The target is ribosomal-protein-alanine acetyltransferase from Desulfobacca acetoxidans.

Target sequence: MRVNSCIRNNPETSNLIFSLATADDLDELVAIENQAFPFPWPCQHFIAELAKDYSRTLLAIRQNRQEREICGYIIFWLIFDEMHILNLAVKTGYRRQGIARALIHRAMQTASCNQVRIVWLEVRPSNQAALSLYHSLGFRCVARRKKYYSETGEDALIMSRALP

Starting binder: MSNAERRAELYEELKRLLQEYAEKHGLPFDPDAPISEWPDVVKSLAERGGDEEFRELNDIFREYRRLQ

Folding the sequences together gives this model.
């Protein structure tokens, strides 16, 4: 198993570790979610995900001598031989440090270990930063779902990437 | 029972359960569609609160794939 030890390979991700969330992390997750999205998930959604054995809430954690801080998280489902990304957030102040890329990469490694062959996600066409990130990670747009985002009436772009 | 026979049995069980659960939750399901299209329906079940149904389907699929 390869551990993503950013300490050895990337100074910007030094002391960055990855772990699955537990109930002890909920308050911090909700705080990040509320700052990251105009229509944030309520606490009950995170609680529900933690209870599902097919769901993964993977954390990127920066740990110093006396502090442990969640820098971001990714929530995904393993469905048959597919991975579906549901939520991805990076805490304010940690953006543009490659944390979203690292979270997706680590989640896909987990999926590969579970013999997943394809990864799916939905993204707003207006979210150009996310589109650029997903394209750089080898995702391609394959469909459009009309009026998927009920809050704004915006379509969803459906993107996928094959895993080896 | 051979792996091929067991695999076919699991395939039919997956189809039957998915048809039953999709109907229960008011979801469209085409039982003649290839199995590669079934994960979209399974995701829709989970989104509608069918967590036990989702887990059951996923476990059967895991065994089905193991027998390839």
């Amino acid at each position: 198993m390869r551990v993503n030890s950013c300490i050895r390979n990337n100074p910007e991700t030094s002391n960055l570790i990855f772990s699955l969330a537990t109930a002890d992390d909920l308050d911090e997750l909700v705080a990040i979610e509320n700052q990251a999205f105009p229509f944030p998930w309520p606490c009950q959604h995170f609680i529900a995900e933690l209870a599902k054995d097919y769901s993964r809430t993977l954390l990127a954690i920066r740990q110093n001598r006396q502090e442990r801080e969640i820098c971001g998280y990714i929530i995904f489902w393993l469905i048959f031989d597919e991975m579906h990304i549901l939520n991805l957030a990076v805490k304010t102040g940690y953006r543009r440090q490659g944390i979203a890329r690292a979270l997706i990469h680590r989640a896909m490694q987990t999926a590969s270990c579970n013999q997943v062959r394809i990864v799916w996600l939905e993204v707003r066409p207006s979210n150009q930063a996310a589109l650029s990130l997903y394209h750089s990670l080898g995702f391609r747009c394959v469909a459009r779902r009309k009026k998927y985002y009920s809050e704004t009436g915006e379509d969803a772009l459906i993107m996928s990437r094959a895993l080896p | 029972m051979s792996n091929a026979e067991r695999r076919a049995e699991l395939y039919e069980e997956l189809k039957r359960l998915l048809q039953e659960y999709a109907e229960k939750h008011g979801l469209p399901f085409d039982p003649d569609a290839p199995i590669s299209e079934w994960p979209d329906v399974v995701k829709s079940l989970a989104e509608r609160g069918g967590d036990e149904e989702f887990r059951e389907l996923n476990d059967i699929f895991r065994e089905y794939r193991r027998l390839q």

All structures and effects on binding described here were predicted by computation, not measured.

## Design 1

Pro39Ala + Asp59Glu changed the binder's second and third helices. The starting binder could not be placed reliably on the target, so neither old residue had an identifiable partner. The variant ranked lower than the start. Its placement was also uncertain, leaving no contacts to explain the drop.

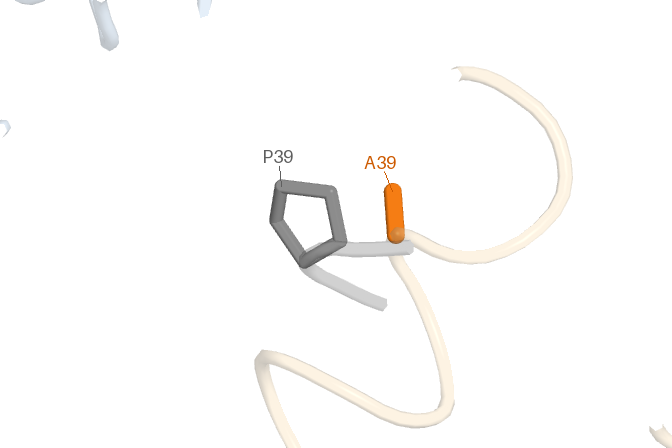
Pro39Ala, with the old binder overlaid on the new pose: old side chains are gray, new ones orange and target residues blue, though none is near enough to appear here. In every panel, a dashed line is a polar contact in that particular model; the text goes by what most predictions agree on, which may be fewer bonds.

## Design 2

Asn58Pro replaced a third-helix residue with no established contacts in the starting binder. It was predicted to impair binding, and the position on the target remained unresolved. Proline lacks the backbone NH needed for helical hydrogen bonding, so it may have distorted the helix.

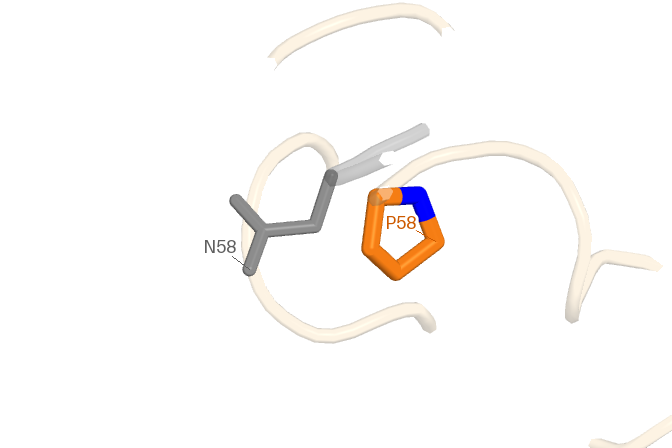
Asn58Pro, with the old binder overlaid on the new pose and no target residue nearby.

## Design 3

Asp51Trp + Phe54Ser made one third-helix side chain large and aromatic and another small and polar. Neither original had a known partner. This was a poorer predicted binder than the start. No dependable complex emerged, and the two effects could not be separated.

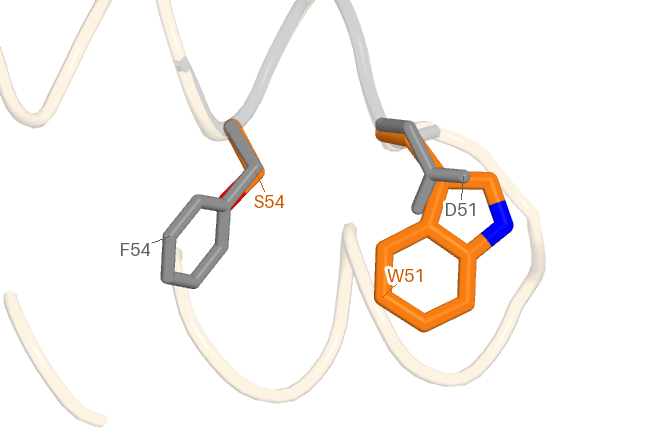
Asp51Trp + Phe54Ser, with the old binder overlaid on the new pose and no target residue in range.

## Design 4

Asp51Leu exchanged the same aspartate, still without assigned contacts, for a hydrophobic residue. The design ranked lower than the start and again had no reliable placement. Aspartate often stabilizes the beginning of a helix, and leucine may have given up that benefit.

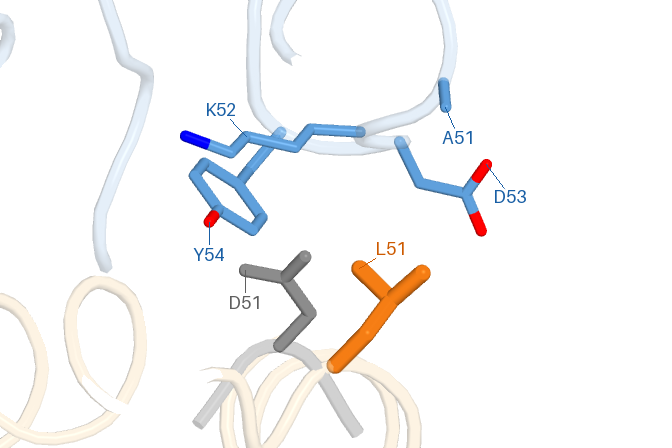
Asp51Leu beside target Ala51, Lys52, Asp53 and Tyr54.

## Design 5

Asp30Asn + Arg65Gln substituted neutral amides for charged residues in a binder loop and the third helix. Neither had defined contacts at the start. The pair was predicted to improve binding, and this became the best design so far.

The binder now had a credible position, with Gln65 hydrogen-bonded to the backbone of target Gln115 and Asn30 making no consistent contact. Glutamine can both donate and accept hydrogen bonds, and it may also avoid repulsion from target Arg117. That made it the likelier contributor, although the changes came together.

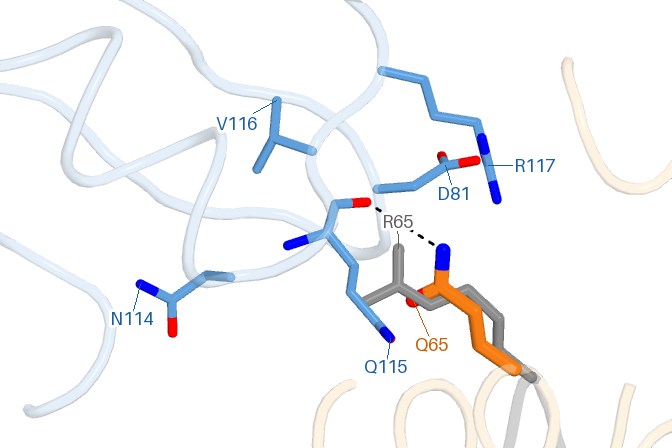
Arg65Gln near target Asp81, Asn114, Gln115, Val116 and Arg117.

## Design 6

Phe54Val shrank a third-helix side chain that lay against target Tyr54 and Ile79. The result ranked far higher and replaced design 5 as the best design so far.

Binder Val54 kept the contact with target Tyr54 but no longer reached Ile79. Elsewhere, binder Asp40 came close to the like-charged target Glu82, a pairing unlikely to help. The contacts alone did not explain such a large gain. Possibly the phenyl ring had been too bulky, and removing it let the helices sit more comfortably.

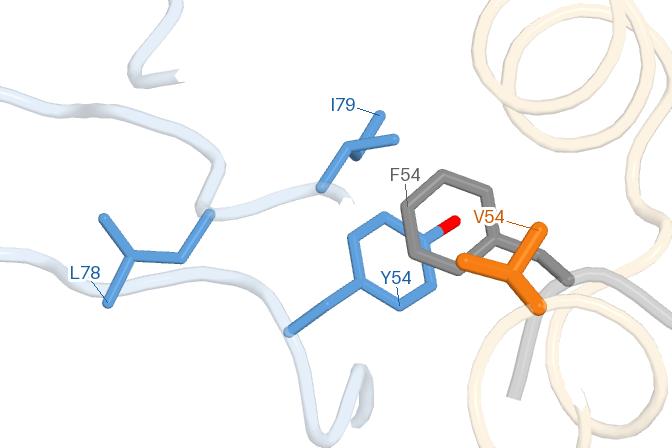
Phe54Val with target Tyr54, Leu78 and Ile79.

## Design 7

Leu14Phe + Leu57Val altered binder residues around target Phe80: Leu14 in the first helix grazed it, while Leu57 in the third rested against it. The variant was a much poorer predicted binder than design 6 and could not be placed reliably. Shorter, beta-branched valine may have covered the ring less well, or the added phenylalanine may have crowded the site.

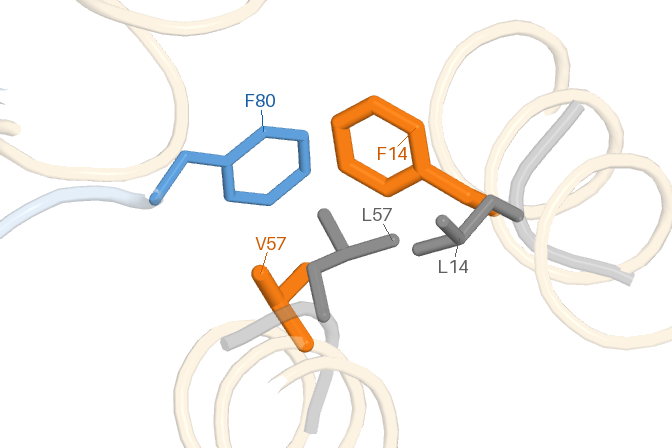
Leu14Phe + Leu57Val around target Phe80, with the variant overlaid on the earlier pose.

## Design 8

Val54Ile + Phe61Arg changed the binder's third helix, where Val54 touched target Tyr54 and Phe61 lay against target Phe80 and Asp81. This ranked far lower than design 6.

Ile54 still met the tyrosine. Arg61 kept contact with Phe80 but lost Asp81, forming no salt bridge despite the opposite charges. Losing aromatic packing was a plausible cause, though extra bulk at binder position 54 could also have contributed.

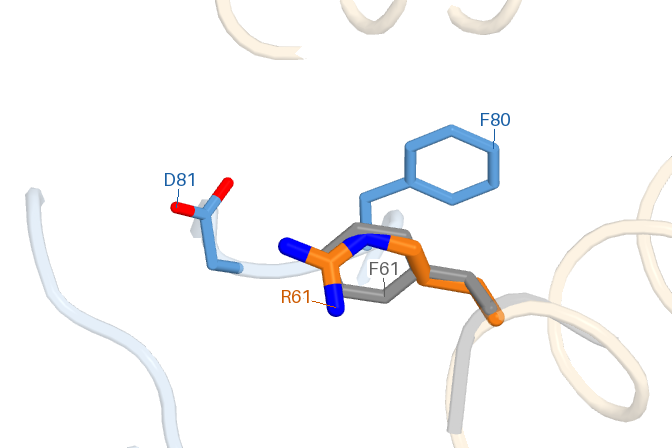
Phe61Arg next to target Phe80 and Asp81.

## Design 9

Asn58Ser + Gln65Glu replaced two third-helix amides. In design 6, Asn58 hydrogen-bonded to the backbone of target Leu78 and Phe80, while Gln65 only brushed target Asp81 and Gln115. Binding was predicted to be greatly impaired, and the placement became uncertain. Serine was probably too short to reproduce the backbone bonds, and glutamate may have been repelled by Asp81.

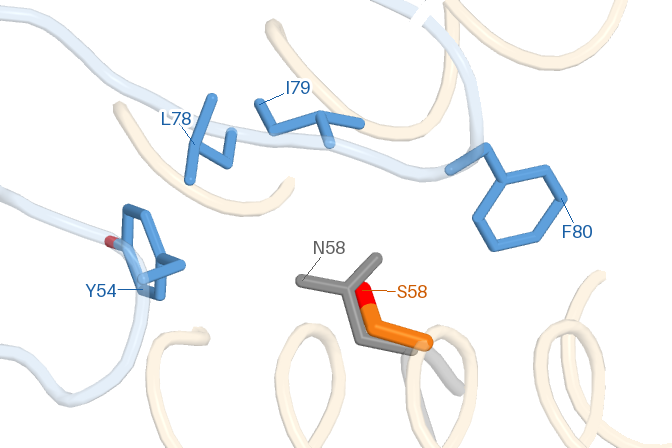
Asn58Ser near target Tyr54, Leu78, Ile79 and Phe80, with the variant overlaid on the earlier pose.

## Design 10

Val54Phe + Gln65Arg restored two starting residues, replacing the binder's valine against target Tyr54 and its glutamine at the edge of target Asp81 and Gln115. It ranked far lower than design 6, with no trustworthy complex.

This sequence differed from design 5 only at position 65, and from the start only by Asp30Asn. Asn30 alone was therefore insufficient to settle the binder in place, which supported a role for Gln65.

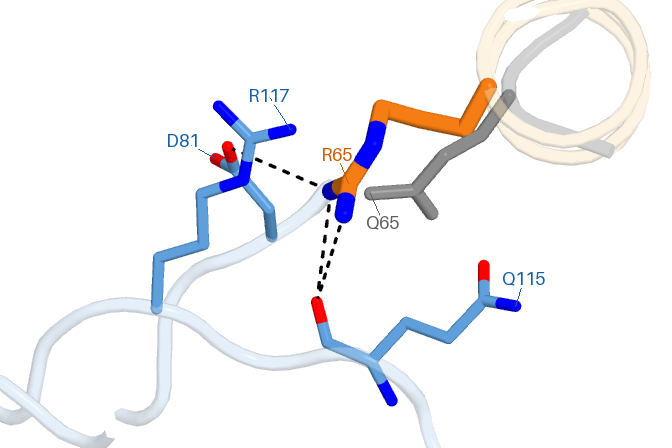
Gln65Arg among target Asp81, Gln115 and Arg117.

## Design 11

Val42Phe + Asp51Glu enlarged two binder residues. Val42 in the second helix sat against target Ile79 and Phe80, while Asp51 touched target Lys52 and hydrogen-bonded to target Tyr54. The outcome was a far poorer predicted binder than design 6, without a dependable position. Phenylalanine may have overfilled the valine's space, and the longer glutamate, despite its unchanged charge, may have misaligned the hydrogen bond.

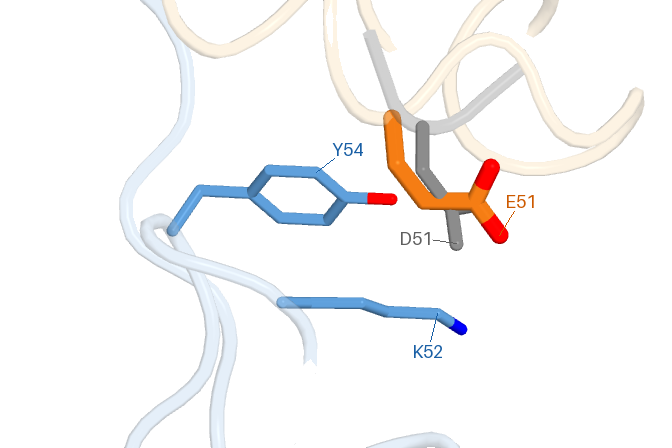
Asp51Glu beside target Lys52 and Tyr54.

## Design 12

Pro39Ala + Arg55Lys changed a second-helix proline lying against target Phe80 and Glu82, and a third-helix arginine touching target Asp53. The design ranked higher than design 6 and became the best design so far.

Both new residues kept the same partners, so the contacts did not explain the gain. Alanine may have eased the fit, while lysine preserved a positive charge beside Asp53. Pro39Ala had also appeared in the lower-ranking design 1, with a different companion and background, and neither design isolated its effect.

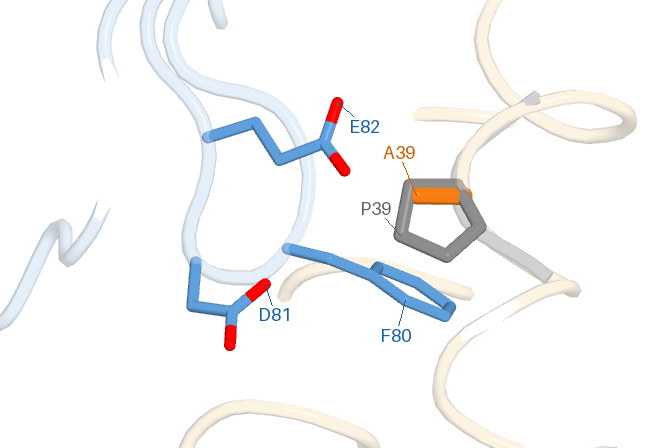
Pro39Ala with target Phe80, Asp81 and Glu82.

## Design 13

Leu14Thr + Asn58Thr replaced the binder's light contact with target Phe80 and its hydrogen bonds to the backbone of target Leu78 and Phe80. Compared with design 12, this was predicted to impair binding severely.

The binder adopted a different pose, with Thr14 against Phe80 and Thr58 lacking a consistent partner. Threonine probably could not replace the amide that had held the third helix against the target's backbone, although the change at position 14 may also have mattered.

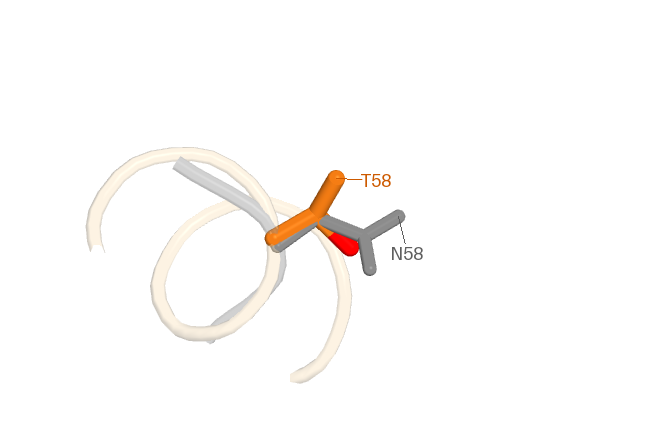
Asn58Thr, with the old binder overlaid on the new pose and no target residue close by.

## Design 14

Lys43Tyr + Asn58Leu changed the same backbone-bonding asparagine along with a second-helix lysine. Binder Lys43 lay across target Trp77, Ile79 and His84 and formed a salt bridge with target Glu122. The variant ranked far lower than design 12 and had no reliable placement. Tyrosine cannot form that salt bridge and leucine's side chain cannot hydrogen-bond, so either loss could have been responsible.

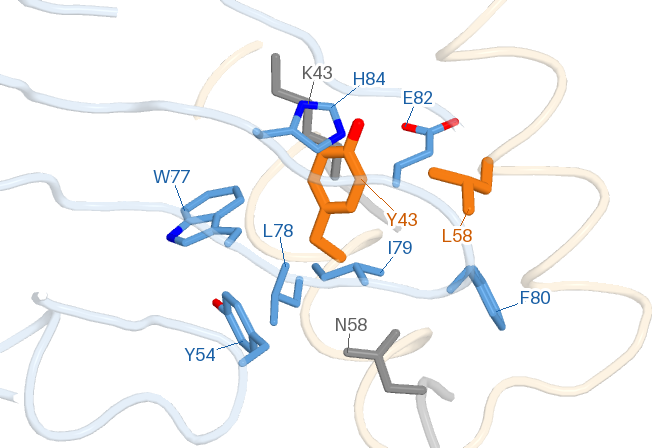
Lys43Tyr + Asn58Leu among target Tyr54, Trp77, Leu78, Ile79, Phe80, Glu82 and His84.

## Design 15

Lys55Glu + Leu57Ile changed third-helix residues touching target Asp53 and Phe80, respectively. This was a much poorer predicted binder than design 12, and its position was unresolved. Glutamate probably introduced repulsion with Asp53. Isoleucine, beta-branched like the valine in design 7, may also have suited the helix or the Phe80 contact less well than leucine.

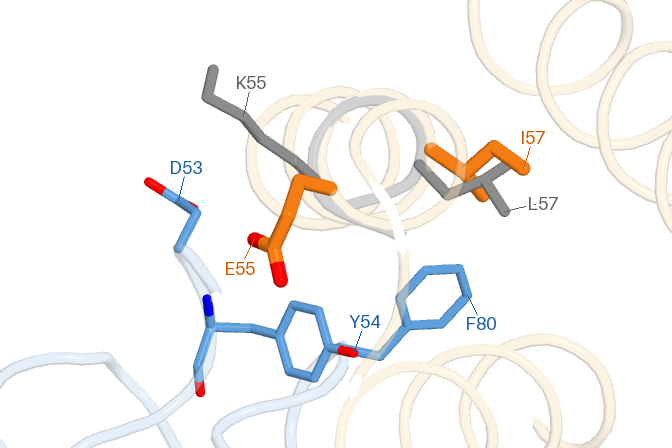
Lys55Glu + Leu57Ile near target Asp53, Tyr54 and Phe80, with the variant overlaid on the earlier pose.

## Design 16

Leu14Phe + Lys43Val replaced the binder leucine that skimmed target Phe80 and the lysine that reached across target Trp77, Ile79 and His84 to Glu122. It ranked far lower than design 12.

The pose changed, leaving Phe14 against Phe80 and Val43 without a stable contact. Valine has neither lysine's reach nor its charge, a likely reason for the drop. However, Leu14Phe was also present in design 7 and could not be ruled out.

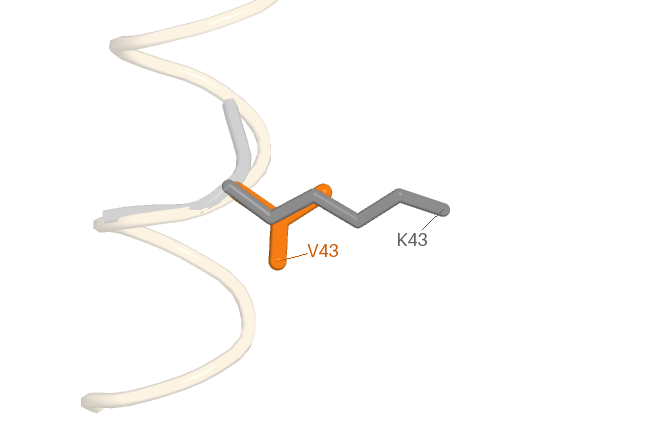
Lys43Val, with the old binder overlaid on the new pose and no target residue near enough to show.

## Design 17

Val41Ser changed a second-helix residue that made no consistent contact with the target. It was predicted to impair binding greatly relative to design 12, and the binder could no longer be placed with confidence. No lost target contact explained this. Valine may have supported the binder's own hydrophobic packing, keeping neighboring Val42 and Lys43 in position.

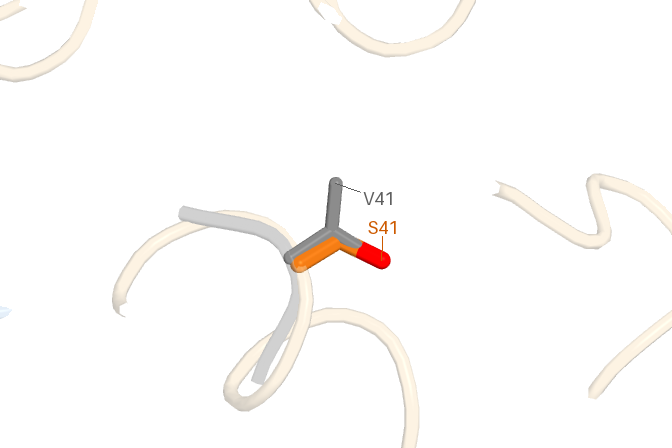
Val41Ser, with the variant overlaid on the earlier pose and no target residue nearby.

## What the predictions favor

Design 12 was the best overall, carrying Asp30Asn + Pro39Ala + Phe54Val + Arg55Lys + Arg65Gln. It ranked far higher than the start and had a confidently predicted interface.

Final binder: MSNAERRAELYEELKRLLQEYAEKHGLPFNPDAPISEWADVVKSLAERGGDEEVKELNDIFREYQRLQ

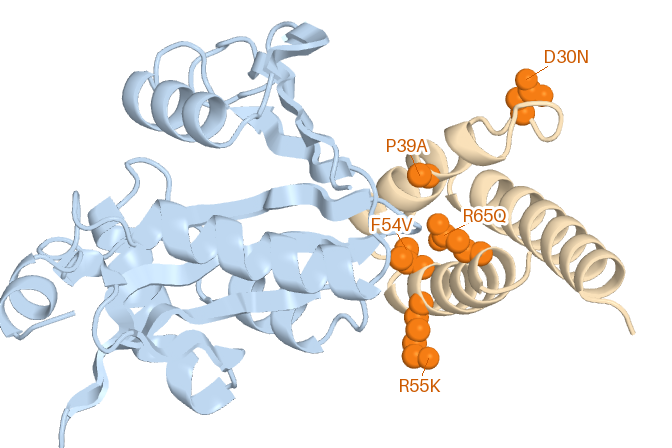
The final complex, with the target pale blue, the binder pale orange and side chains that differ from the start shown as orange spheres.

The predictions favored a binder whose second and third helices covered the target's Trp77 to His84 segment and its Lys52 to Tyr54 loop. Target Phe80 was best surrounded by nonpolar side chains: binder Ala39, Val42, Leu57 and Phe61. Against target Tyr54, compact Val54 was clearly preferred to phenylalanine, with binder Ala46 also touching that tyrosine and joining binder Glu47 against target Trp77.

The favored polar residues combined the right reach with the right chemistry. Binder Lys43 supplied a long, positive side chain for target Glu122, and Asn58 an amide for the backbone of target Leu78 and Phe80. Binder Asp51 offered a short hydrogen-bonding group to target Tyr54, Lys55 a positive charge beside target Asp53, and Gln65 a neutral amide near target Gln115. Much of this evidence came from paired changes, so individual contributions remained uncertain.

The predictions argued against replacing binder Lys43 or Asn58, adding bulk at positions 42 or 54, putting beta-branched residues at 57, placing acids at 55 or 65, or swapping Val41 for a small polar residue. Like charges remained between binder Asp40 and target Glu82 and between binder Asp59 and target Asp53, and whether neutralizing them would help was untested.